An isoleucine on the edge of a β-strand is the landmark of this site, offering a binder both a backbone to pair with and a nonpolar side chain to lean against. It belongs to our target, a K Homology domain-containing protein from Bacillota. The binder is a nanobody, numbered sequentially rather than by an antibody scheme. All structures and outcomes here are computed, not measured in the lab.

Target sequence: MEILDSMLSTIPASRGELSRYAPKILTMTINPDKIRDVIGPSGKQINKIIEDTGVKIDIEQDGTIFISSTEEDMNQKAKKKLLKIL

Starting nanobody: QVQLVESGGGSVQAGGSLRLSCAASGRTSSIFMMAWFRQAPGKERENVAVIVLAADTTYYAESVKGRFTISRDNAKNTVYLQMNSLKPEDTAVYYCAANLRFRSDKPREEAYAYWGQGTQVTVSS

This is the structural model for those sequences.
């Protein structure tokens, strides 16, 4: 399921269970002009990173990205995948 | 914070067109994405269209694809919903919504922190 497609559909709140753990948060900053590349067409780029790593990703308009999960090595893996896009 | 005000709703015959506007004020430079939702009487609120401002990317519900267009005017901090080929089943209150960030763990309407008051669209046969 693509992240942006999920904005248009009914999704169970299953991710709420993961928020009960104390996640580790990694912050990175990108050029805001590159947000389009991170999301990719139909959100496919960012969806694949999330599927491969299991992390949560938040993105702000200024290019700040928050990567969080209970697994720091998955946070680092997601960061490396994001940097490869850039 | 962000305030959203919808306008442009009204009554129209089936096959007609309407253009909704959503004027944003407040911390508008921080808005990451905006969306249109609709709620018909007795139905759950559903996402109709989304625009991700930083990526200039749009998405549409299957039921409106090819008929509705979401667009923006950054100079006026305004997002539009052009609704063509309207059908009676498009009758609903239409809401504008916004959020300051993309959040991968929030479904549908929970992804949006800011909401307008809604504007009624009525499509008669």
């Amino acid at each position: 399921m693509e992240i942006l497609d999920s904005m248009l559909s009914t999704i169970p709140a299953s991710r709420g269970e993961l928020s009960r753990y104390a996640p580790k948060i990694l912050t990175m900053t990108i050029n805001p002009d590159k947000i389009r590349d991170v999301i990719g067409p139909s959100g496919k780029q960012i969806n694949k990173i999330i599927e491969d790593t299991g992390v949560k990703i938040d993105i702000e308009q200024d290019g700040t990205i928050f990567i969080s999960s209970t697994e720091e090595d998955m946070n680092q893996k997601a960061k490396k995948k994001l940097l490869k896009i850039l | 914070q962000v305030q959203l005000v919808e306008s442009g709703g009204g009554s129209v015959q089936a096959g007609g067109s309407l253009r909704l506007s959503c004027a944003a004020s407040g911390r508008t430079s921080s808005i990451f994405m905006m969306a249109w939702f609709r709620q018909a009487p007795g139905k759950e609120r559903e996402n109709v269209a989304v625009i991700v401002l930083a990526a200039d990317t749009t998405y549409y519900a299957e039921s409106v694809k090819g008929r509705f267009t979401i667009s923006r005017d950054n100079a006026k901090n305004t997002v539009y919903l052009q609704m063509n080929s309207l059908k009676p089943e498009d009758t609903a209150v239409y809401y504008c919504a916004a959020n300051l960030r993309f959040r991968s763990d929030k479904p549908r309407e929970e992804a949006y922190a800011y909401w307008g008051q809604g504007t009624q669209v009525t499509v008669s046969s």

That isoleucine is target I59, which lies beside helical I35, I39, I46 and I50. The binder's CDR3 runs along its strand, forming salt bridges from R101 to target D58 and E60, and from D105 to target K56. Each mutant is compared with the parent sequence, the best design up to that point.

## Mutant 1: A54→I

Binder A54, in CDR2, rests against target I35. Relative to the parent sequence, A54→I seems to leave predicted complex formation unaffected, and is not kept. The isoleucine still meets I35, but the pose shifts, and the backbone hydrogen bond to target R36 passes from binder A55 to I54. Gains and losses apparently cancel.

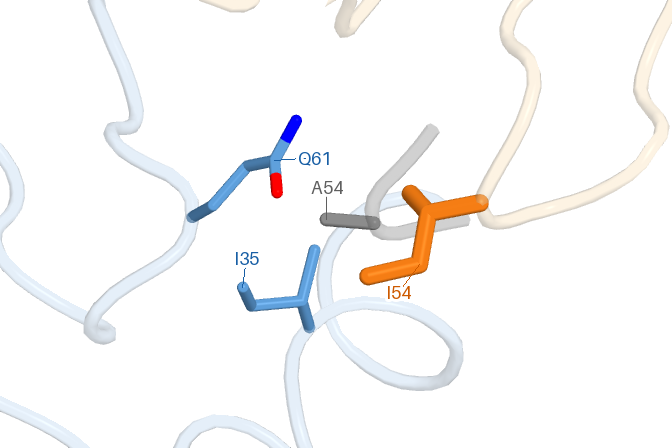
A54→I near target I35 and Q61, with the old side chain gray, the new one orange and target residues blue. Dashes in these pictures mark polar contacts in a single prediction; some don't hold up in repeat predictions, and the text doesn't count them.

## Mutant 2: A54→I and F102→Y

A54→I returns with F102→Y in CDR3, where the phenylalanine touches target I46 and I59 and pairs with the I59 backbone. Predicted affinity improves, and both substitutions enter the parent sequence. Tyrosine preserves those contacts. In a shifted pose, the backbones of binder S30 and I31 bond to target Q61, and binder A55 reaches target I39. Since A54→I alone is neutral, the tyrosine probably matters, by itself or in combination.

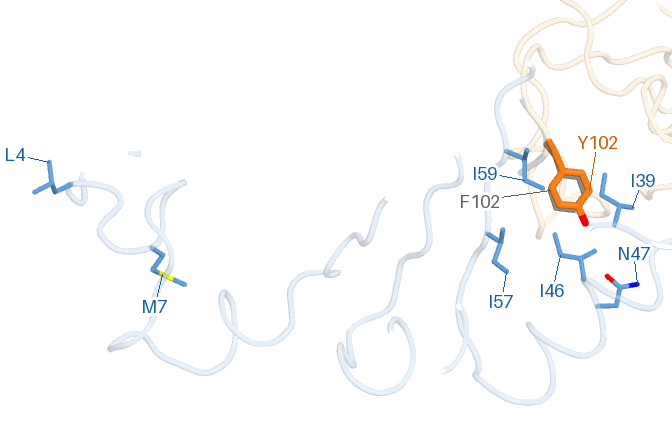
F102→Y among target I39, I46, N47, I57 and I59.

## Mutant 3: A55→G

Binder A55 now lies against target I39. A55→G is predicted to weaken binding, so alanine stays. Glycine makes no steady contact, and binder I54 loses its bond to target R36. The methyl group likely both covers I39 and steadies the loop.

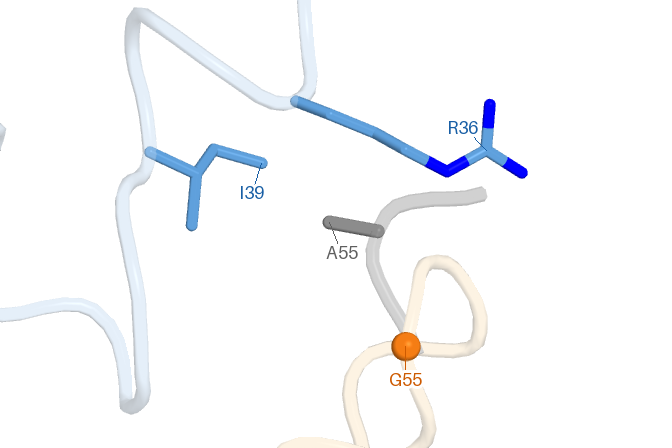
A55→G beside target R36 and I39.

## Mutant 4: F32→N

Binder F32, in CDR1, spans target I39, I59, E60 and Q61. After F32→N, modelled affinity is lower, and the mutant is dropped. Asparagine hydrogen-bonds to the target I59 backbone but gives up the ring's packing. A polar bond seems poor compensation for uncovering nonpolar surface.

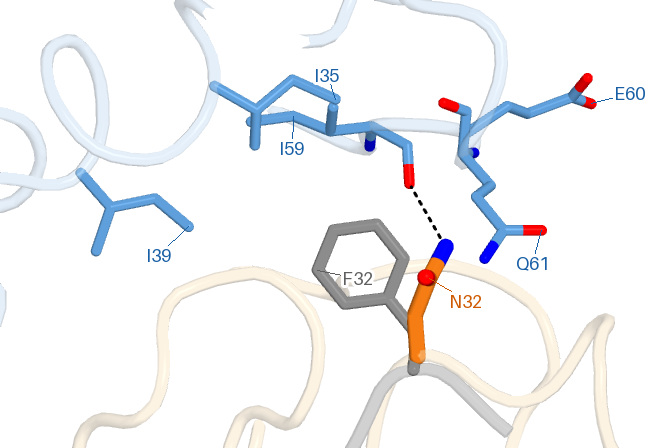
F32→N facing target I35, I39, I59, E60 and Q61.

## Mutant 5: I54→F and Y102→W

Binder I54 touches target I35, while binder Y102 sits on target I46 and I59. Enlarging both is predicted to lower affinity, and neither change is kept. F54 leaves I35 for target Q61. W102 retains the backbone pairing and also reaches target I39, I50 and I57. More contact is not automatically better, though we cannot tell which substitution is responsible.

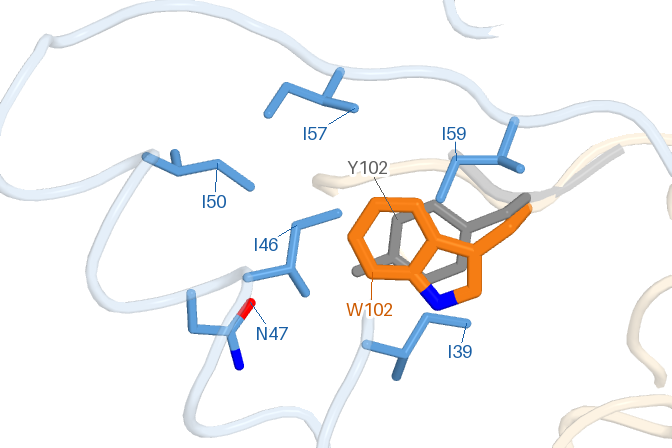
Y102→W among target I39, I46, I50, I57 and I59.

## Mutant 6: F32→L and S104→K

F32→L replaces the ring over target I39 and I59. S104→K replaces a CDR3 serine that nestles against target I50 and I57, bonding to the I57 backbone through both its own backbone and its hydroxyl. Together they seem to strongly disfavor the modelled complex, and are discarded. No reliable pose emerges, and this pair alone cannot separate their effects.

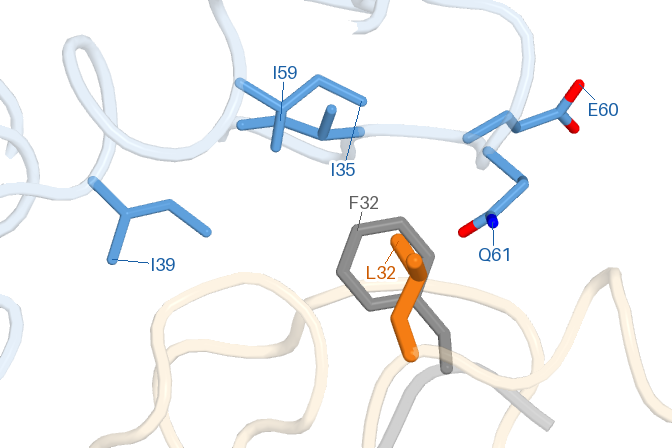
F32→L with target I35, I39, I59, E60 and Q61.

## Mutant 7: T57→A

Binder T57, in CDR2, touches S42 in a target loop. Computed affinity rises with T57→A, which joins the parent sequence. Alanine keeps the S42 contact, while binder F32 regains target I35 and loses E60. Perhaps a methyl group fits this loop more comfortably than a branched side chain.

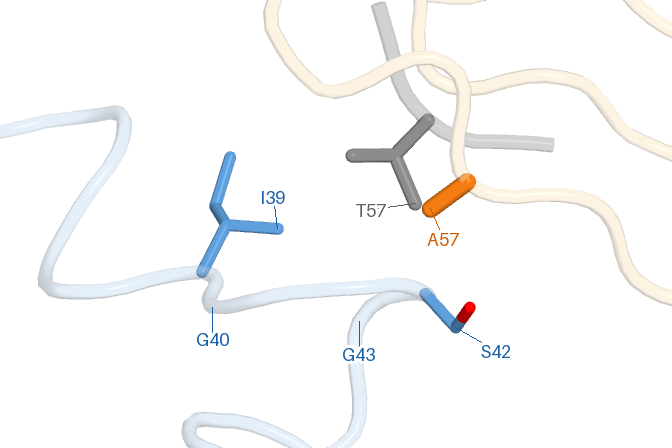
T57→A beside target I39, G40, S42 and G43.

## Mutant 8: V52→L and I54→M

Binder V52 only grazes target I39, and binder I54 contacts target I35 and R36. The double mutant is expected to bind about as well as the parent sequence, which stands. L52 settles against I39, while M54 trades I35 and R36 for target Q61. One change may offset the other.

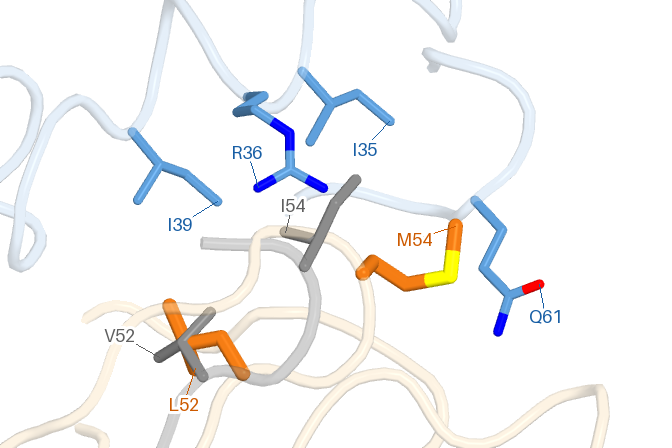
V52→L and I54→M near target I35, R36, I39 and Q61.

## Mutant 9: S104→V

Binder S104 lies by target I50, its hydroxyl bonded to the target I57 backbone. After S104→V, predicted affinity is far lower, with no dependable pose, so serine remains. Nonpolar neighbours might seem to invite valine, but it cannot supply that side-chain bond and probably crowds the strand.

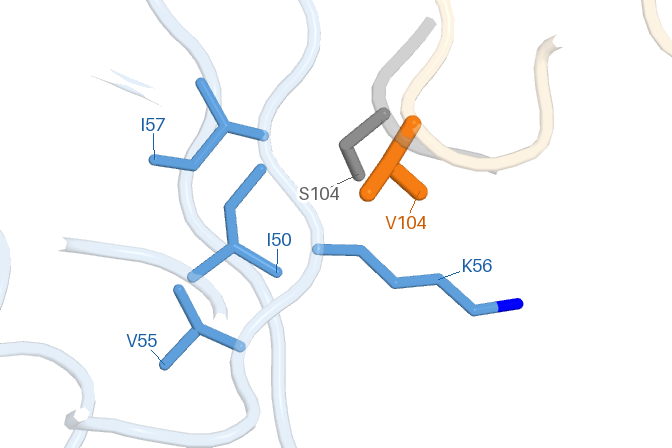
S104→V with target I50, V55, K56 and I57.

## Mutant 10: Y102→N

Binder Y102 covers target I46 and I59 while pairing with the strand. Y102→N is predicted to be strongly affinity-lowering and is rejected. The complex cannot be placed with confidence. Asparagine could in principle make the same backbone bond, so the missing aromatic ring is the likely cause.

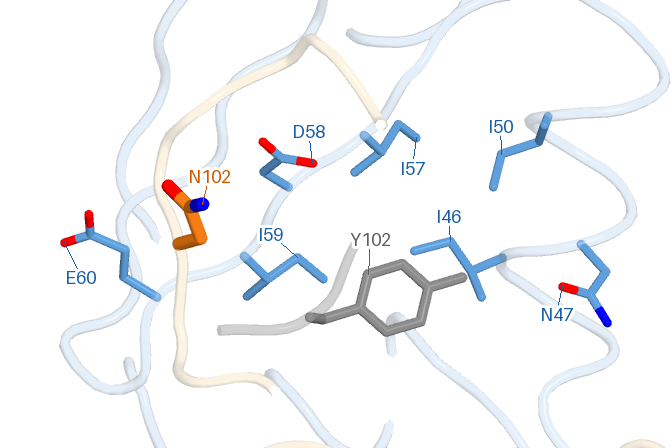
Y102→N laid onto the earlier design's pose, near target I46, I50, I57 and I59.

## Mutant 11: A55→Y

Binder A55 presents its methyl group to target I39. A55→Y seems to disfavor the predicted complex and is set aside. Tyrosine reaches target R36 as well as I39, but binder I54 loses its R36 bond and binder A57 leaves target S42. Taken with the glycine result, this suggests that alanine's size seats CDR2 well.

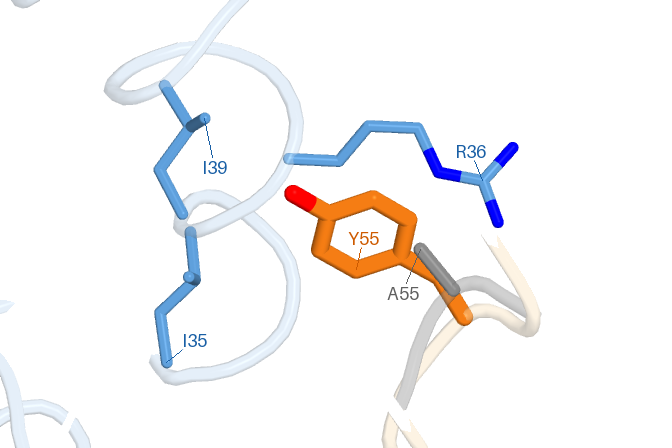
A55→Y near target I35, R36 and I39, with the old binder laid onto the new pose.

## Mutant 12: A57→G

Binder A57 rests on target S42. With A57→G, modelled affinity drops sharply, so alanine is retained. Glycine hardly reaches S42, a small loss for so large an effect, and added loop flexibility may contribute. Alanine thus outperforms both a larger and a smaller residue here.

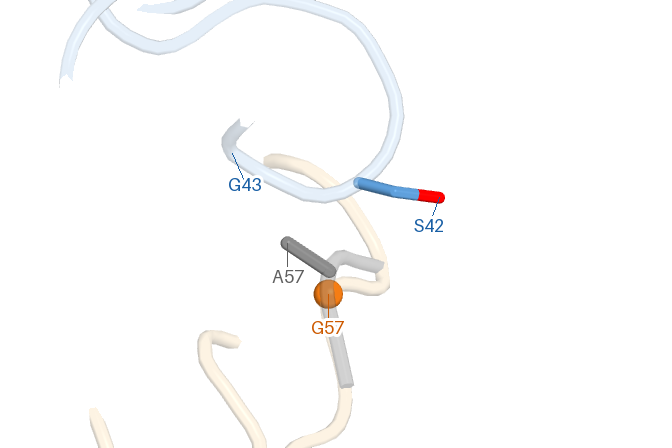
A57→G beside target S42 and G43.

## Mutant 13: S104→K

S104→K now appears alone, replacing the serine held against target I50 and I57. It is predicted to make binding much weaker and is not adopted. Again there is no trustworthy pose. As with valine, lost hydroxyl bonding and extra bulk are plausible causes, and nearby target K56 may add repulsion. This substitution could account for mutant 6, leaving the effect of F32→L unknown.

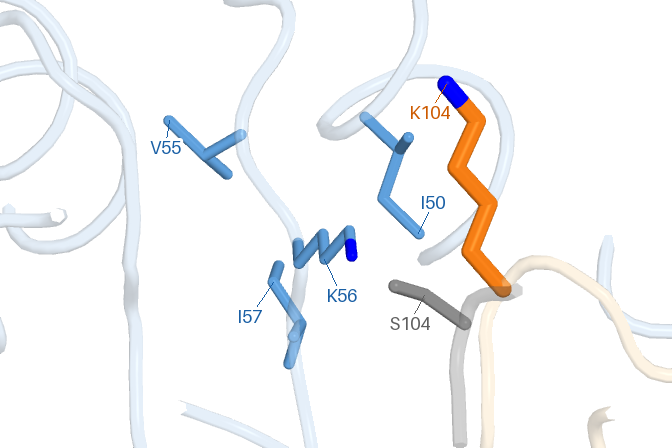
S104→K with target I50, V55, K56 and I57.

## Mutant 14: K106→F

Binder K106, in CDR3, just brushes target N47. After K106→F, computed affinity is higher, and the mutant becomes the parent sequence. Phenylalanine makes no lasting target contact. Instead, the backbones of binder S29 and I31 gain bonds to target Q61, and binder F32 recovers target E60. The benefit appears indirect, and the contacts do not show how it arises.

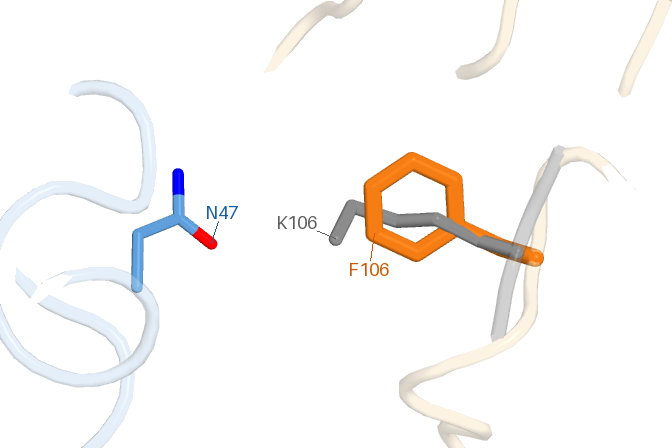
K106→F near target N47.

## Mutant 15: R108→L

Binder R108 has no steady contact with the target. R108→L is predicted to preserve affinity and is not carried forward. Leucine also stays clear. Binder Y59 gains target N47 while CDR1 loses some contact with target E60 and Q61, apparently to no net effect.

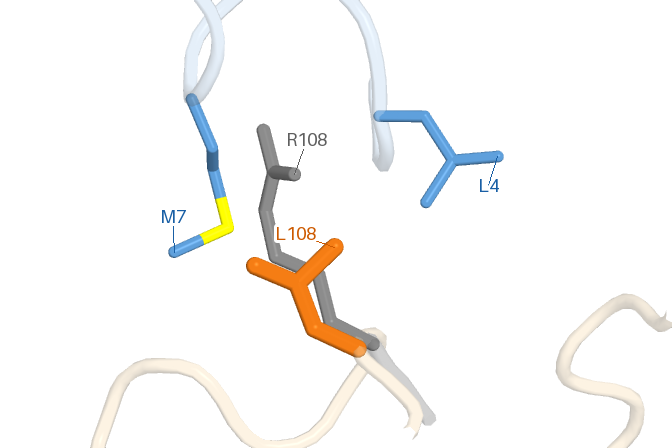
R108→L with target L4 and M7.

## Mutant 16: R108→L and E110→S

R108→L is now paired with E110→S, at another binder position lacking stable target contact. The pair seems to leave modelled complex formation unchanged, and the parent sequence stands. Neither new side chain engages the target, which probably explains why removing these charges matters little.

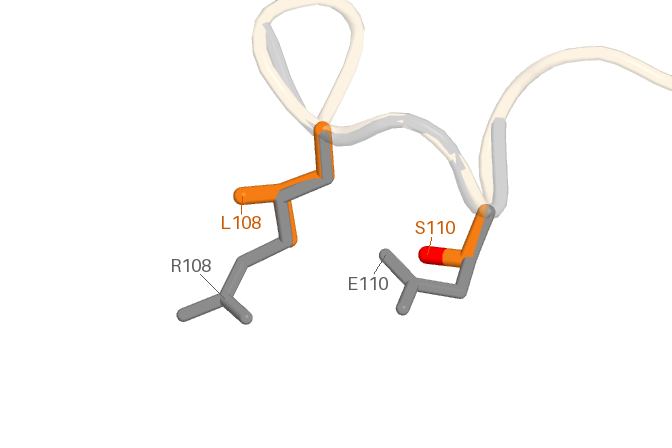
R108→L and E110→S, with no target residue close enough to draw.

## Mutant 17: Y59→L

Binder Y59, in CDR2, lightly touches target S42, G43 and N47. Predicted affinity diminishes with Y59→L, so tyrosine stays. Leucine skims S42 and N47 but misses G43. Such faint contacts hardly explain the result, though tyrosine may suit this polar rim better.

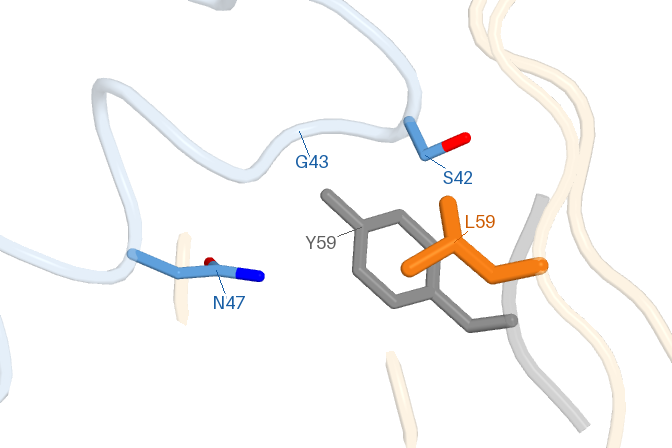
Y59→L near target S42, G43 and N47.

## What the target wants

The best design overall is mutant 14, carrying A54→I, T57→A, F102→Y and K106→F. It is predicted to bind far better than the starting nanobody, through a confidently modelled interface.

Final nanobody: QVQLVESGGGSVQAGGSLRLSCAASGRTSSIFMMAWFRQAPGKERENVAVIVLIADATYYAESVKGRFTISRDNAKNTVYLQMNSLKPEDTAVYYCAANLRYRSDFPREEAYAYWGQGTQVTVSS

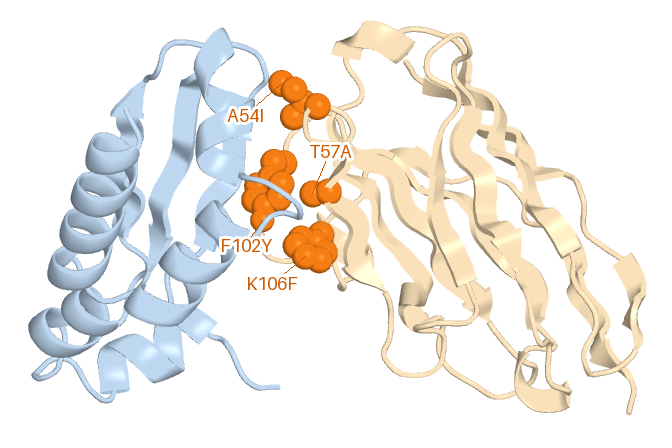
The whole final complex, with the target pale blue, the binder pale orange and the side chains that differ from the start as orange spheres.

The predictions favor a CDR3 that pairs with the target backbone at I57 and I59, using serine at binder position 104 and an aromatic ring, preferably tyrosine, at 102. Binder F32 covers the neighbouring isoleucines, and the CDR1 backbone bonds to target Q61. Binder R101 and D105 complement the strand's charges, although neither is tested by substitution.

In the binder's CDR2, the predictions favor alanine at 55 and 57, against target I39 and S42, and tyrosine over leucine at 59. Binder position 54 seems more tolerant, phenylalanine at 106 appears to help indirectly, and the charges at 108 and 110 look dispensable. The changes to avoid in the binder are asparagine at 32 or 102, valine or lysine at 104, glycine at 55 or 57, and a large ring at 55.